Nanobody variants against Myotubularin-related protein 9

Target, Myotubularin-related protein 9: MEFAELIKTPRVDGVVLHRPFLPTVEGTLCLTGHHLILSSRQDNTEELWLLHSNIDSIEKRFVGSLGSIIVKCKDLRVIQLDIPGMEECLNISSSIESCLL

Starting nanobody, numbered sequentially along its chain: EVQLVESGGGLVQPGGSLTLSCAASGFTFSGYSMAWYRQAPGKKRELVAGIYSGGTPIYMDSVKGRFTISRDNAKNSVYLQMNSLRAEDTAVYYCATDPLGFGPLSPDDDKFLWGQGTLVTVSS

Predicted starting complex, target first:
Amino acid sequence: MEFAELIKTPRVDGVVLHRPFLPTVEGTLCLTGHHLILSSRQDNTEELWLLHSNIDSIEKRFVGSLGSIIVKCKDLRVIQLDIPGMEECLNISSSIESCLL
Amino acid sequence: EVQLVESGGGLVQPGGSLTLSCAASGFTFSGYSMAWYRQAPGKKRELVAGIYSGGTPIYMDSVKGRFTISRDNAKNSVYLQMNSLRAEDTAVYYCATDPLGFGPLSPDDDKFLWGQGTLVTVSS
């Protein structure tokens, strides 16, 4: 709850999730005090729930005005989130980094 | 054997149009995001456009509104329709995919599978 009050951009539409050897998922990324949540636009499709405490590090990348966040988890999994805007990408990454402290 | 083979390059006048094709083989094409990159003489290779496995396209700002990427999973092919061509579009164009599935914004493009390239020259 305390970290939720520090989140500038709690919700971003049009985010694309990449996981190794799995199809991409396009949906809405939500940040809570404890989780990153990606909800697919389709009913009955997979949701990603990622505890902030399971995140080891993130890396930001920008290509033009498009951004991505590479998330390395403590259990050695790696995912990538493609964010449709630079400001949104910076706000999300800042929020995640605040939770890692 | 995994292969990406580009075709459709050529010489075109400014304002002209060209369609590039990339035929893929040796992998489950429909499960992979595809991308077009280009490299002008003396420049770094740069992303032009990408298309996610689900069909959603992305475009770099320099080509948005002029270029259209599409895919045909039945033909294992990805296309780049280039309209309103300019001299700055002159480059070798490459089809690429990330074998790990991280798509066109992946930071590890040195590990992508690349085609041989097709030359586009925009000159009067």

All complexes here are computer models, so both the structures and the binding outcomes are predicted rather than measured.

The first design changes binder Phe102 to Ile in CDR3, and predicted affinity decreases sharply. Phe102 lies against target His18, Pro20, Val78, Ile79 and Gln80, with backbone hydrogen bonds to His18 and Gln80. With Ile, the nanobody has no reliable placement. A shorter, branched side chain probably cannot cover the same surface as the flat ring. The starting sequence remains the working design.

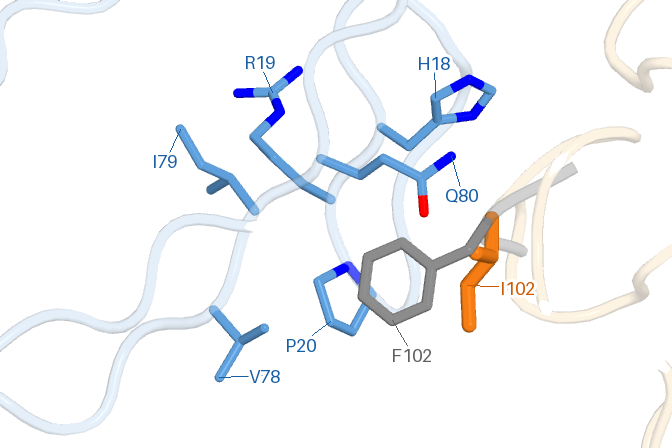
Phe102 to Ile, with the old side chain gray, the new one orange, and target residues including His18, Pro20 and Gln80 blue. Here and below, any dashes link polar atoms that lie close in one sampled model; the description keeps to bonds found in a majority of the models.

Tyr52 to Arg in CDR2, with Pro99 to Ala and Phe102 to Tyr in CDR3, gives a large predicted loss. Tyr52 normally rests on target Val16, His18 and Asp82 and hydrogen bonds to Asp82, while Pro99 only grazes target Phe21. The new complex is too uncertain to interpret. Losing the Tyr52 ring is a plausible cause, but the edits cannot be separated.

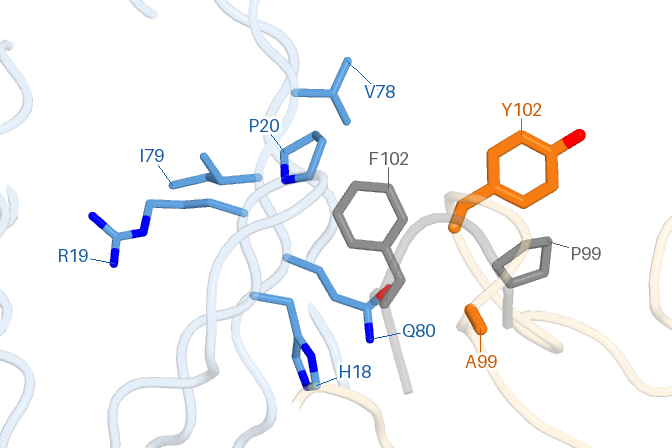
Phe102 to Tyr and Pro99 to Ala, overlaid on the earlier pose, with target His18, Pro20 and Val78.

A design combining Tyr52 to Ser, Ser53 to His and Thr56 to Tyr is predicted to bind far worse. The original CDR2 residues hydrogen bond to target Asp82, Thr24 and Glu26, respectively. No dependable binding mode remains, perhaps because shrinking one side chain and enlarging the others puts their polar groups out of register with those partners.

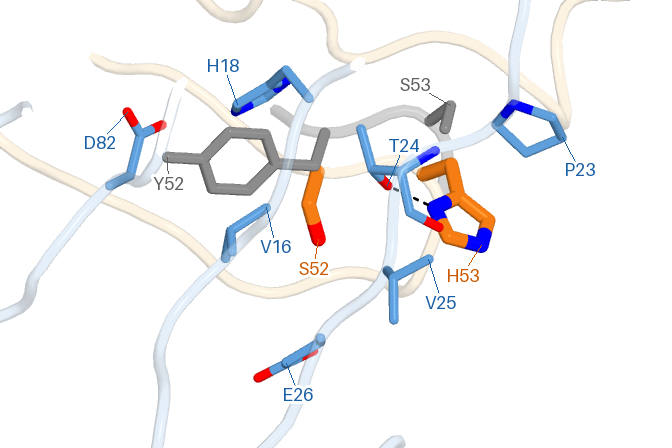
Tyr52 to Ser and Ser53 to His, with target Val16, His18, Thr24 and Asp82.

For Ser53 to Asn in CDR2 with Gly101 to Phe and Pro107 to Leu in CDR3, the predicted effect is strongly negative. Beforehand, Ser53 hydrogen bonds to target Thr24, the Gly101 backbone bonds to target His18, and Pro107 lies against target Arg61 and Ile70. The variant has no clear docking position. Replacing both a glycine and a proline could reshape CDR3, though no single edit can be blamed.

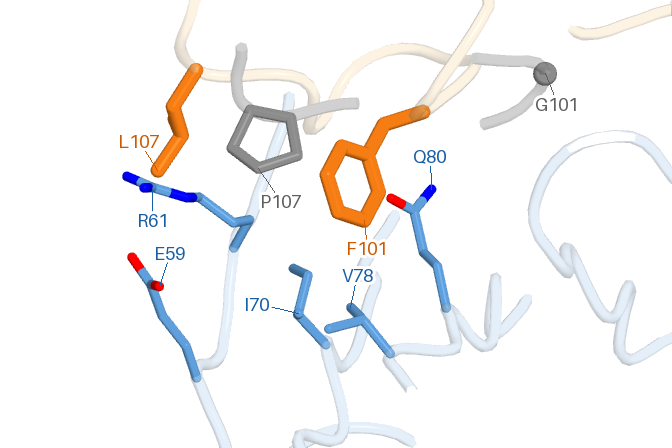
Gly101 to Phe and Pro107 to Leu, laid onto the earlier pose, with target Arg61, Ile70 and Gln80.

Changing Gly31 to Asn in CDR1 increases predicted affinity. Glycine has no persistent contact with the target, whereas the asparagine reaches target Pro23. The side chain appears to give CDR1 a hold on the same target loop that CDR3 engages. This variant becomes the working design.

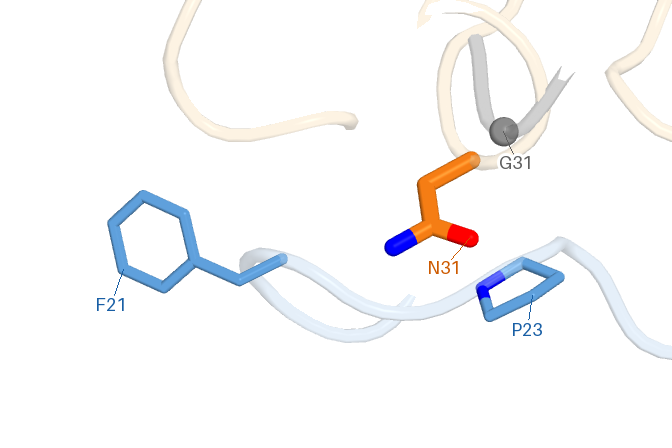
Gly31 to Asn, with target Phe21 and Pro23.

Pro99 to Arg in CDR3 brings a predicted gain. Either residue only brushes target Phe21. Nearby, binder Leu100 picks up contact with target Pro20, while Gly101 loses its backbone bond to target His18 and Phe102 loses contact with target Val78. Removing proline's backbone restraint may let the loop settle differently, but the contacts do not clearly explain the gain. Arg99 joins Asn31 in the working design.

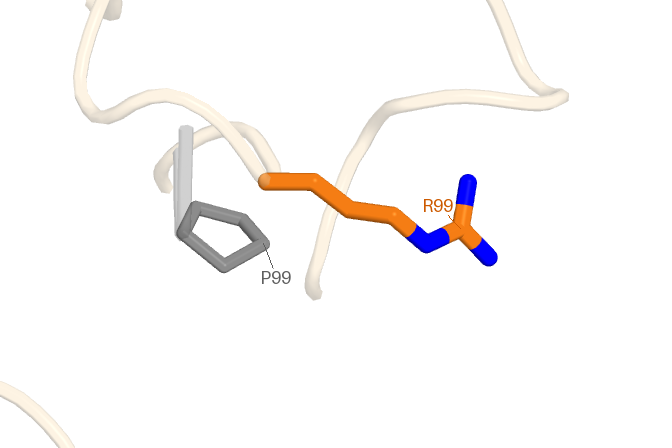
Pro99 to Arg, with no target residue near enough to be drawn.

With Gly101 to Arg, predicted affinity falls steeply. This CDR3 glycine now makes only a glancing contact with target His18, yet its replacement leaves the nanobody without a well-defined position. The site may lack room for a large side chain, or the loop may need backbone angles that glycine adopts most easily.

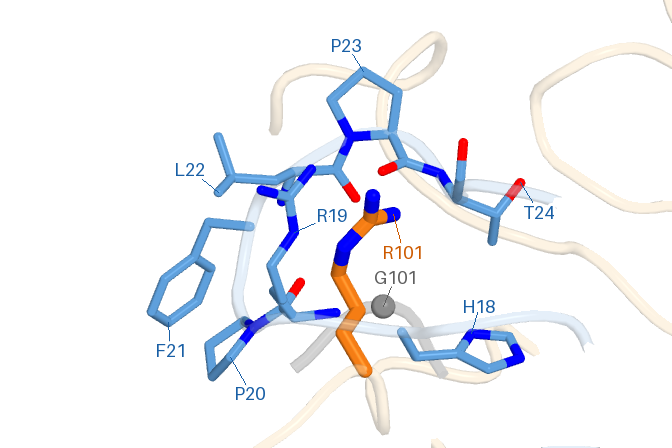
Gly101 to Arg, superimposed on the earlier pose, with target His18 through Thr24.

The design carrying Pro104 to Ala in CDR3 is predicted to bind much worse. Pro104 has no lasting target contact, and the alanine variant yields no trustworthy complex, so direct contacts offer no explanation. The proline ring may hold the loop in a shape that presents binder Phe102 and Leu105 to the target.

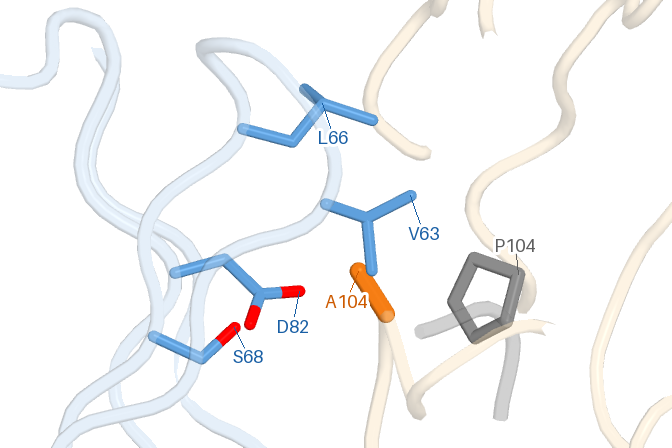
Pro104 to Ala, with target Val63, Leu66, Ser68 and Asp82.

One position along, Leu105 to Lys has a strongly negative predicted effect. The leucine sits against target Val63, Leu66 and Ser68, a mostly nonpolar patch of strand surface. The lysine variant cannot be placed reliably, consistent with the cost of stripping water from a charged group to set it against hydrocarbon.

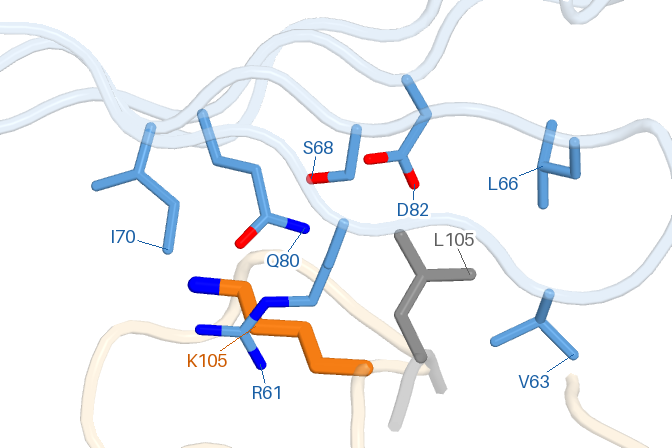
Leu105 to Lys, overlaid on the earlier pose, with target Arg61, Val63, Leu66 and Ser68.

In CDR2, Ser53 to Tyr produces a large predicted loss. Serine hydrogen bonds to both the backbone and the side chain of target Thr24, and with tyrosine the binding mode becomes uncertain. Tyrosine also has a hydroxyl, but carries it at the far end of a bulky ring, probably too far out for this close approach.

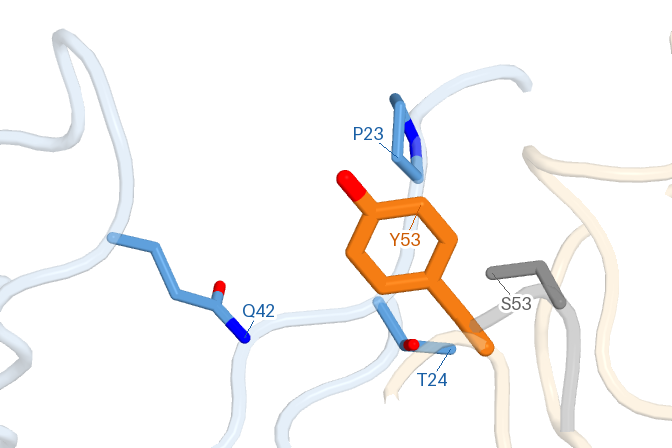
Ser53 to Tyr, with target Pro23, Thr24 and Gln42.

Combining Tyr32 to Glu in CDR1 with Phe102 to Tyr and Asp108 to Phe in CDR3 decreases predicted affinity. Glu32 gives up the tyrosine's contact with target Phe21, binder Asn31 loses its hold on target Phe21 and Leu22, and position 108 loses a faint contact with target Arg61. Tyr102 keeps much of the ring's packing and hydrogen bonds to the backbone of target Val78, but leaves target His18 and Arg19. New framework contacts with target Ser65 and Leu66 do not make up the difference. The weakened CDR1 contacts may matter, though no edit is isolated.

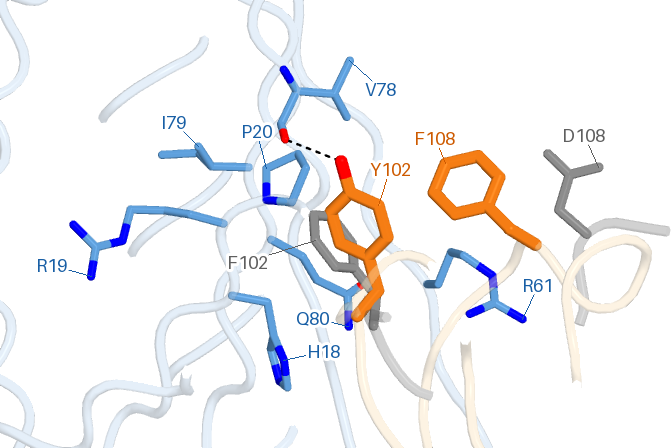
Phe102 to Tyr and Asp108 to Phe, with target Pro20, Arg61, Val78 and Gln80.

Lys111 to Arg in CDR3 leaves predicted affinity essentially unchanged. Neither side chain keeps a contact with the target, and both are positively charged, so the interface presumably sees little difference. The working design retains Lys111.

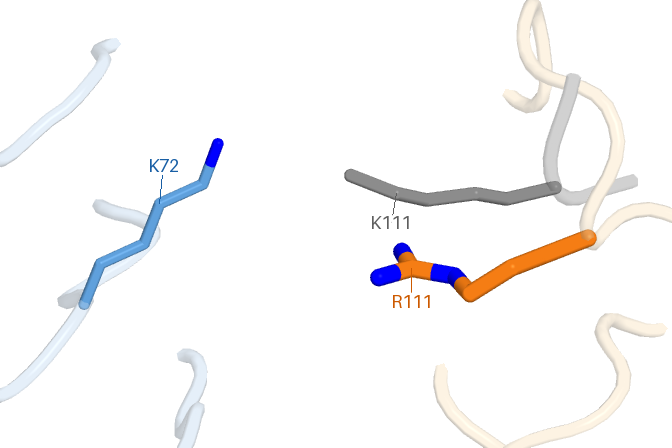
Lys111 to Arg, with target Lys72.

The predicted effect of Asn31 to Asp is negative. In the working design, Asn31 lies along target Phe21, Leu22 and Pro23 and hydrogen bonds to the Phe21 backbone. Aspartate keeps none of this, and binder Leu100 loses target Pro20, although CDR3 regains backbone bonds to target His18 and Gln80. Aspartate has nearly the same shape but is charged and lacks the amide hydrogen bond donor, which likely suits this loop less well.

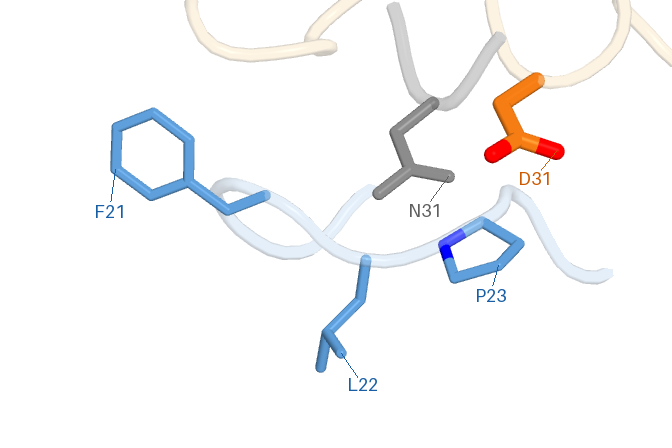
Asn31 to Asp, with target Phe21, Leu22 and Pro23.

When Asn31 to Asp comes with Gly103 to Leu and Asp108 to Asn in CDR3, the design is predicted to bind about as well as the working design. Asp31 touches only target Pro23. Leu103 makes backbone hydrogen bonds to target His18 and Gln80, where glycine had no stable contact. Asn108 loses the marginal contact with target Arg61, and binder Leu105 leaves target Val63. Since Asp31 alone is unfavorable, the CDR3 edits together seem to offset it. This design is not carried forward.

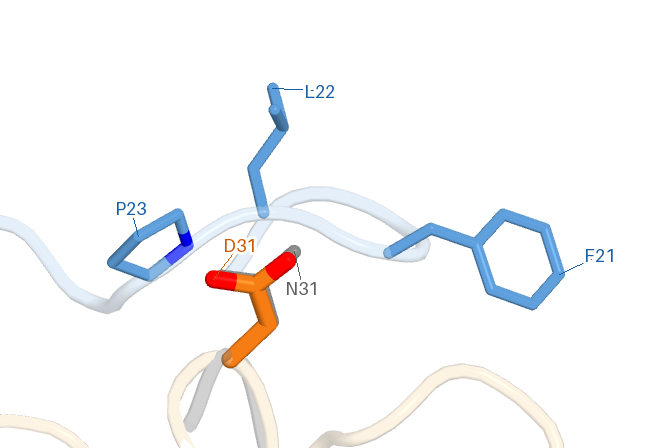
The Asn31 to Asp edit of the combined design, with target Phe21, Leu22 and Pro23.

Phe102 to His greatly decreases predicted affinity. The phenyl ring in the working design spans target His18, Arg19, Pro20, Ile79 and Gln80, and the histidine variant finds no convincing fit. Histidine is aromatic too, but smaller and more polar, which suggests that this site needs a broad hydrophobic face as well as flatness.

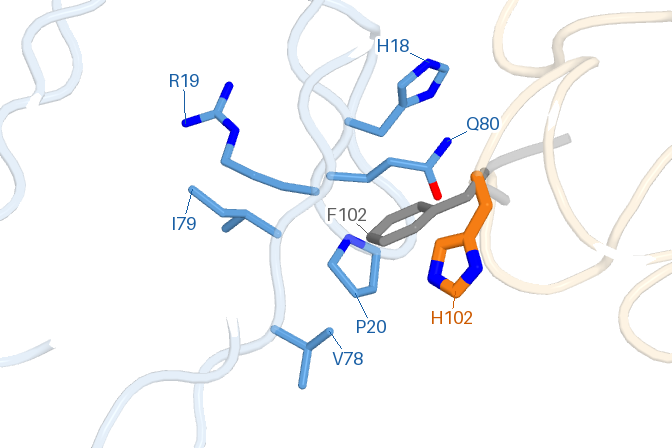
Phe102 to His, with target His18 through Pro20 and Val78 through Gln80.

Back in CDR1, Asn31 to Trp results in a large predicted loss. Tryptophan still lies against target Phe21, Leu22 and Pro23, but lacks the bond to the Phe21 backbone. CDR3 contacts also shift: Leu100 loses target Pro20, Phe102 trades target Arg19 for Val78, and backbone bonds to target His18 and Gln80 return. The missing bond and added bulk may both contribute, but the contacts do not account for so large a drop.

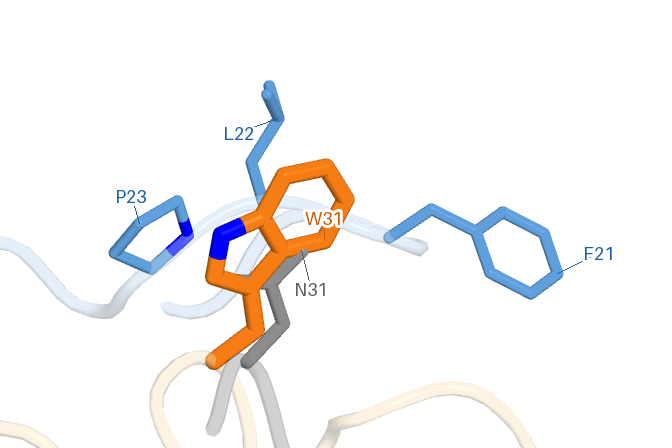
Asn31 to Trp, with target Phe21, Leu22 and Pro23.

A design with Tyr32 to Lys, Leu100 to Phe and Phe102 to Val is predicted to bind far worse. Binder Tyr32 and Leu100 ordinarily both touch target Phe21, and Leu100 also meets target Pro20 and forms a main-chain hydrogen bond with Phe21. No reliable complex emerges after the edits. Valine removes the ring at 102, as isoleucine did, which could be enough, but the other edits may add to the loss.

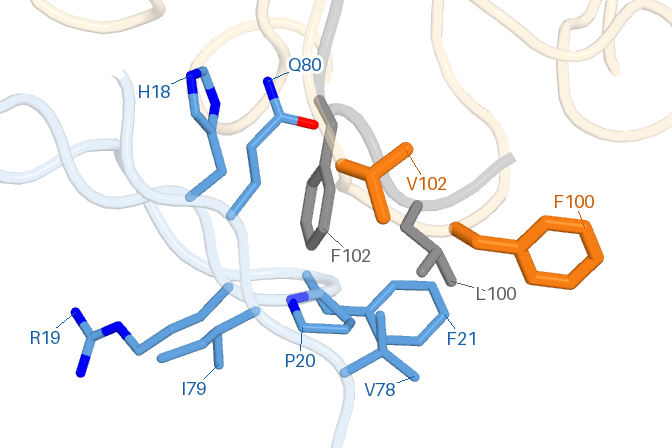
Phe102 to Val and Leu100 to Phe, with target His18, Pro20, Phe21 and Gln80.

With Gly103 to Leu, Ser106 to Pro and Phe112 to Tyr, all in CDR3, predicted affinity increases. Leu103 adds a backbone hydrogen bond to target Gln80. Position 106 exchanges a backbone bond to target Arg61 for packing against target Val63, and the backbone of binder Leu105 now bonds to Arg61. Tyr112 also hydrogen bonds to Arg61, where phenylalanine, lacking a hydroxyl, had no regular contact. Binder Phe102 regains target Val78. Any of the edits could contribute, and all three enter the working design.

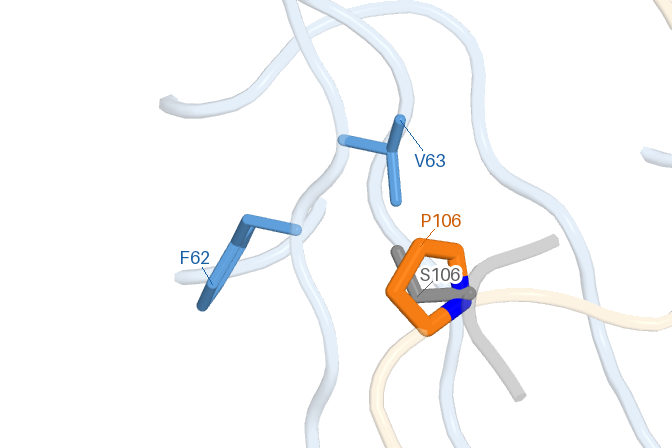
Ser106 to Pro, with target Phe62 and Val63.

Tyr32 to Phe, Tyr52 to Leu and Leu103 to Met together have a strongly negative predicted effect. Before the edits, Tyr32 touches target Phe21, the Leu103 backbone bonds to target Gln80, and Tyr52 covers target Val16, His18 and Thr24 while bonding to Asp82. The variant's placement is unresolved. Leu52, with neither ring nor hydroxyl, is the likeliest cause on chemical grounds, but it is not tested alone.

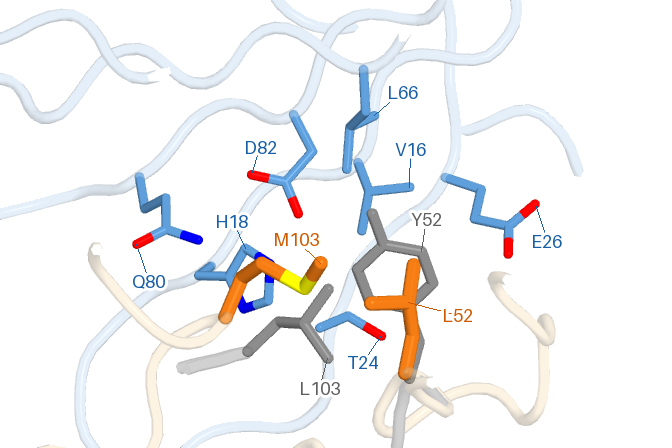
Tyr52 to Leu and Leu103 to Met, laid onto the earlier pose, with target Val16, His18, Gln80 and Asp82.

The best design overall carries Gly31 to Asn, Pro99 to Arg, Gly103 to Leu, Ser106 to Pro and Phe112 to Tyr. It is predicted to bind far better than the starting nanobody, and its modelled interface is well defined.

Final sequence: EVQLVESGGGLVQPGGSLTLSCAASGFTFSNYSMAWYRQAPGKKRELVAGIYSGGTPIYMDSVKGRFTISRDNAKNSVYLQMNSLRAEDTAVYYCATDRLGFLPLPPDDDKYLWGQGTLVTVSS

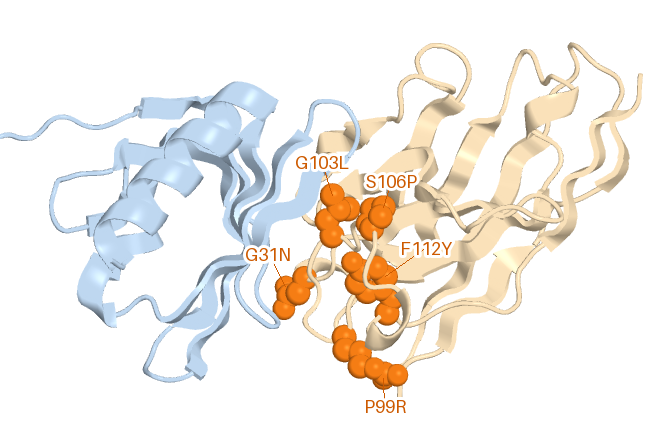
The whole final complex, with the target pale blue, the binder pale orange and the side chains that differ from the start as orange spheres.

The predictions favor a binder that covers the target loop from Arg19 to Thr24 and the neighboring strands with nonpolar side chains and closely fitted hydrogen bonds. In CDR3, they favor phenylalanine at 102, bridging target His18 to Pro20 and Val78 to Gln80, and leucine at 105 against target Val63 and Leu66. Leu103, Pro106 and Tyr112 are favored as a group, engaging target Gln80, Val63 and Arg61, and in that setting binder Asp108 forms a salt bridge with Arg61. Binder Arg99, Gly101 and Pro104 are preferred despite little direct contact, probably for their effect on loop shape.

In CDR1 and CDR2, the models favor a compact, neutral amide at 31 for the backbone of target Phe21 and a small hydroxyl side chain at 53 for target Thr24. The best design also keeps Tyr32 and Leu100 against target Phe21, Tyr52 across target Val16, His18 and Asp82, and Thr56 bonded to target Glu26, though these positions are varied only in combinations.

The predictions argue against branched aliphatic residues or histidine at binder position 102, lysine at 105, bulky side chains at 31, 53 or 101, aspartate alone at 31, and alanine in place of Pro104.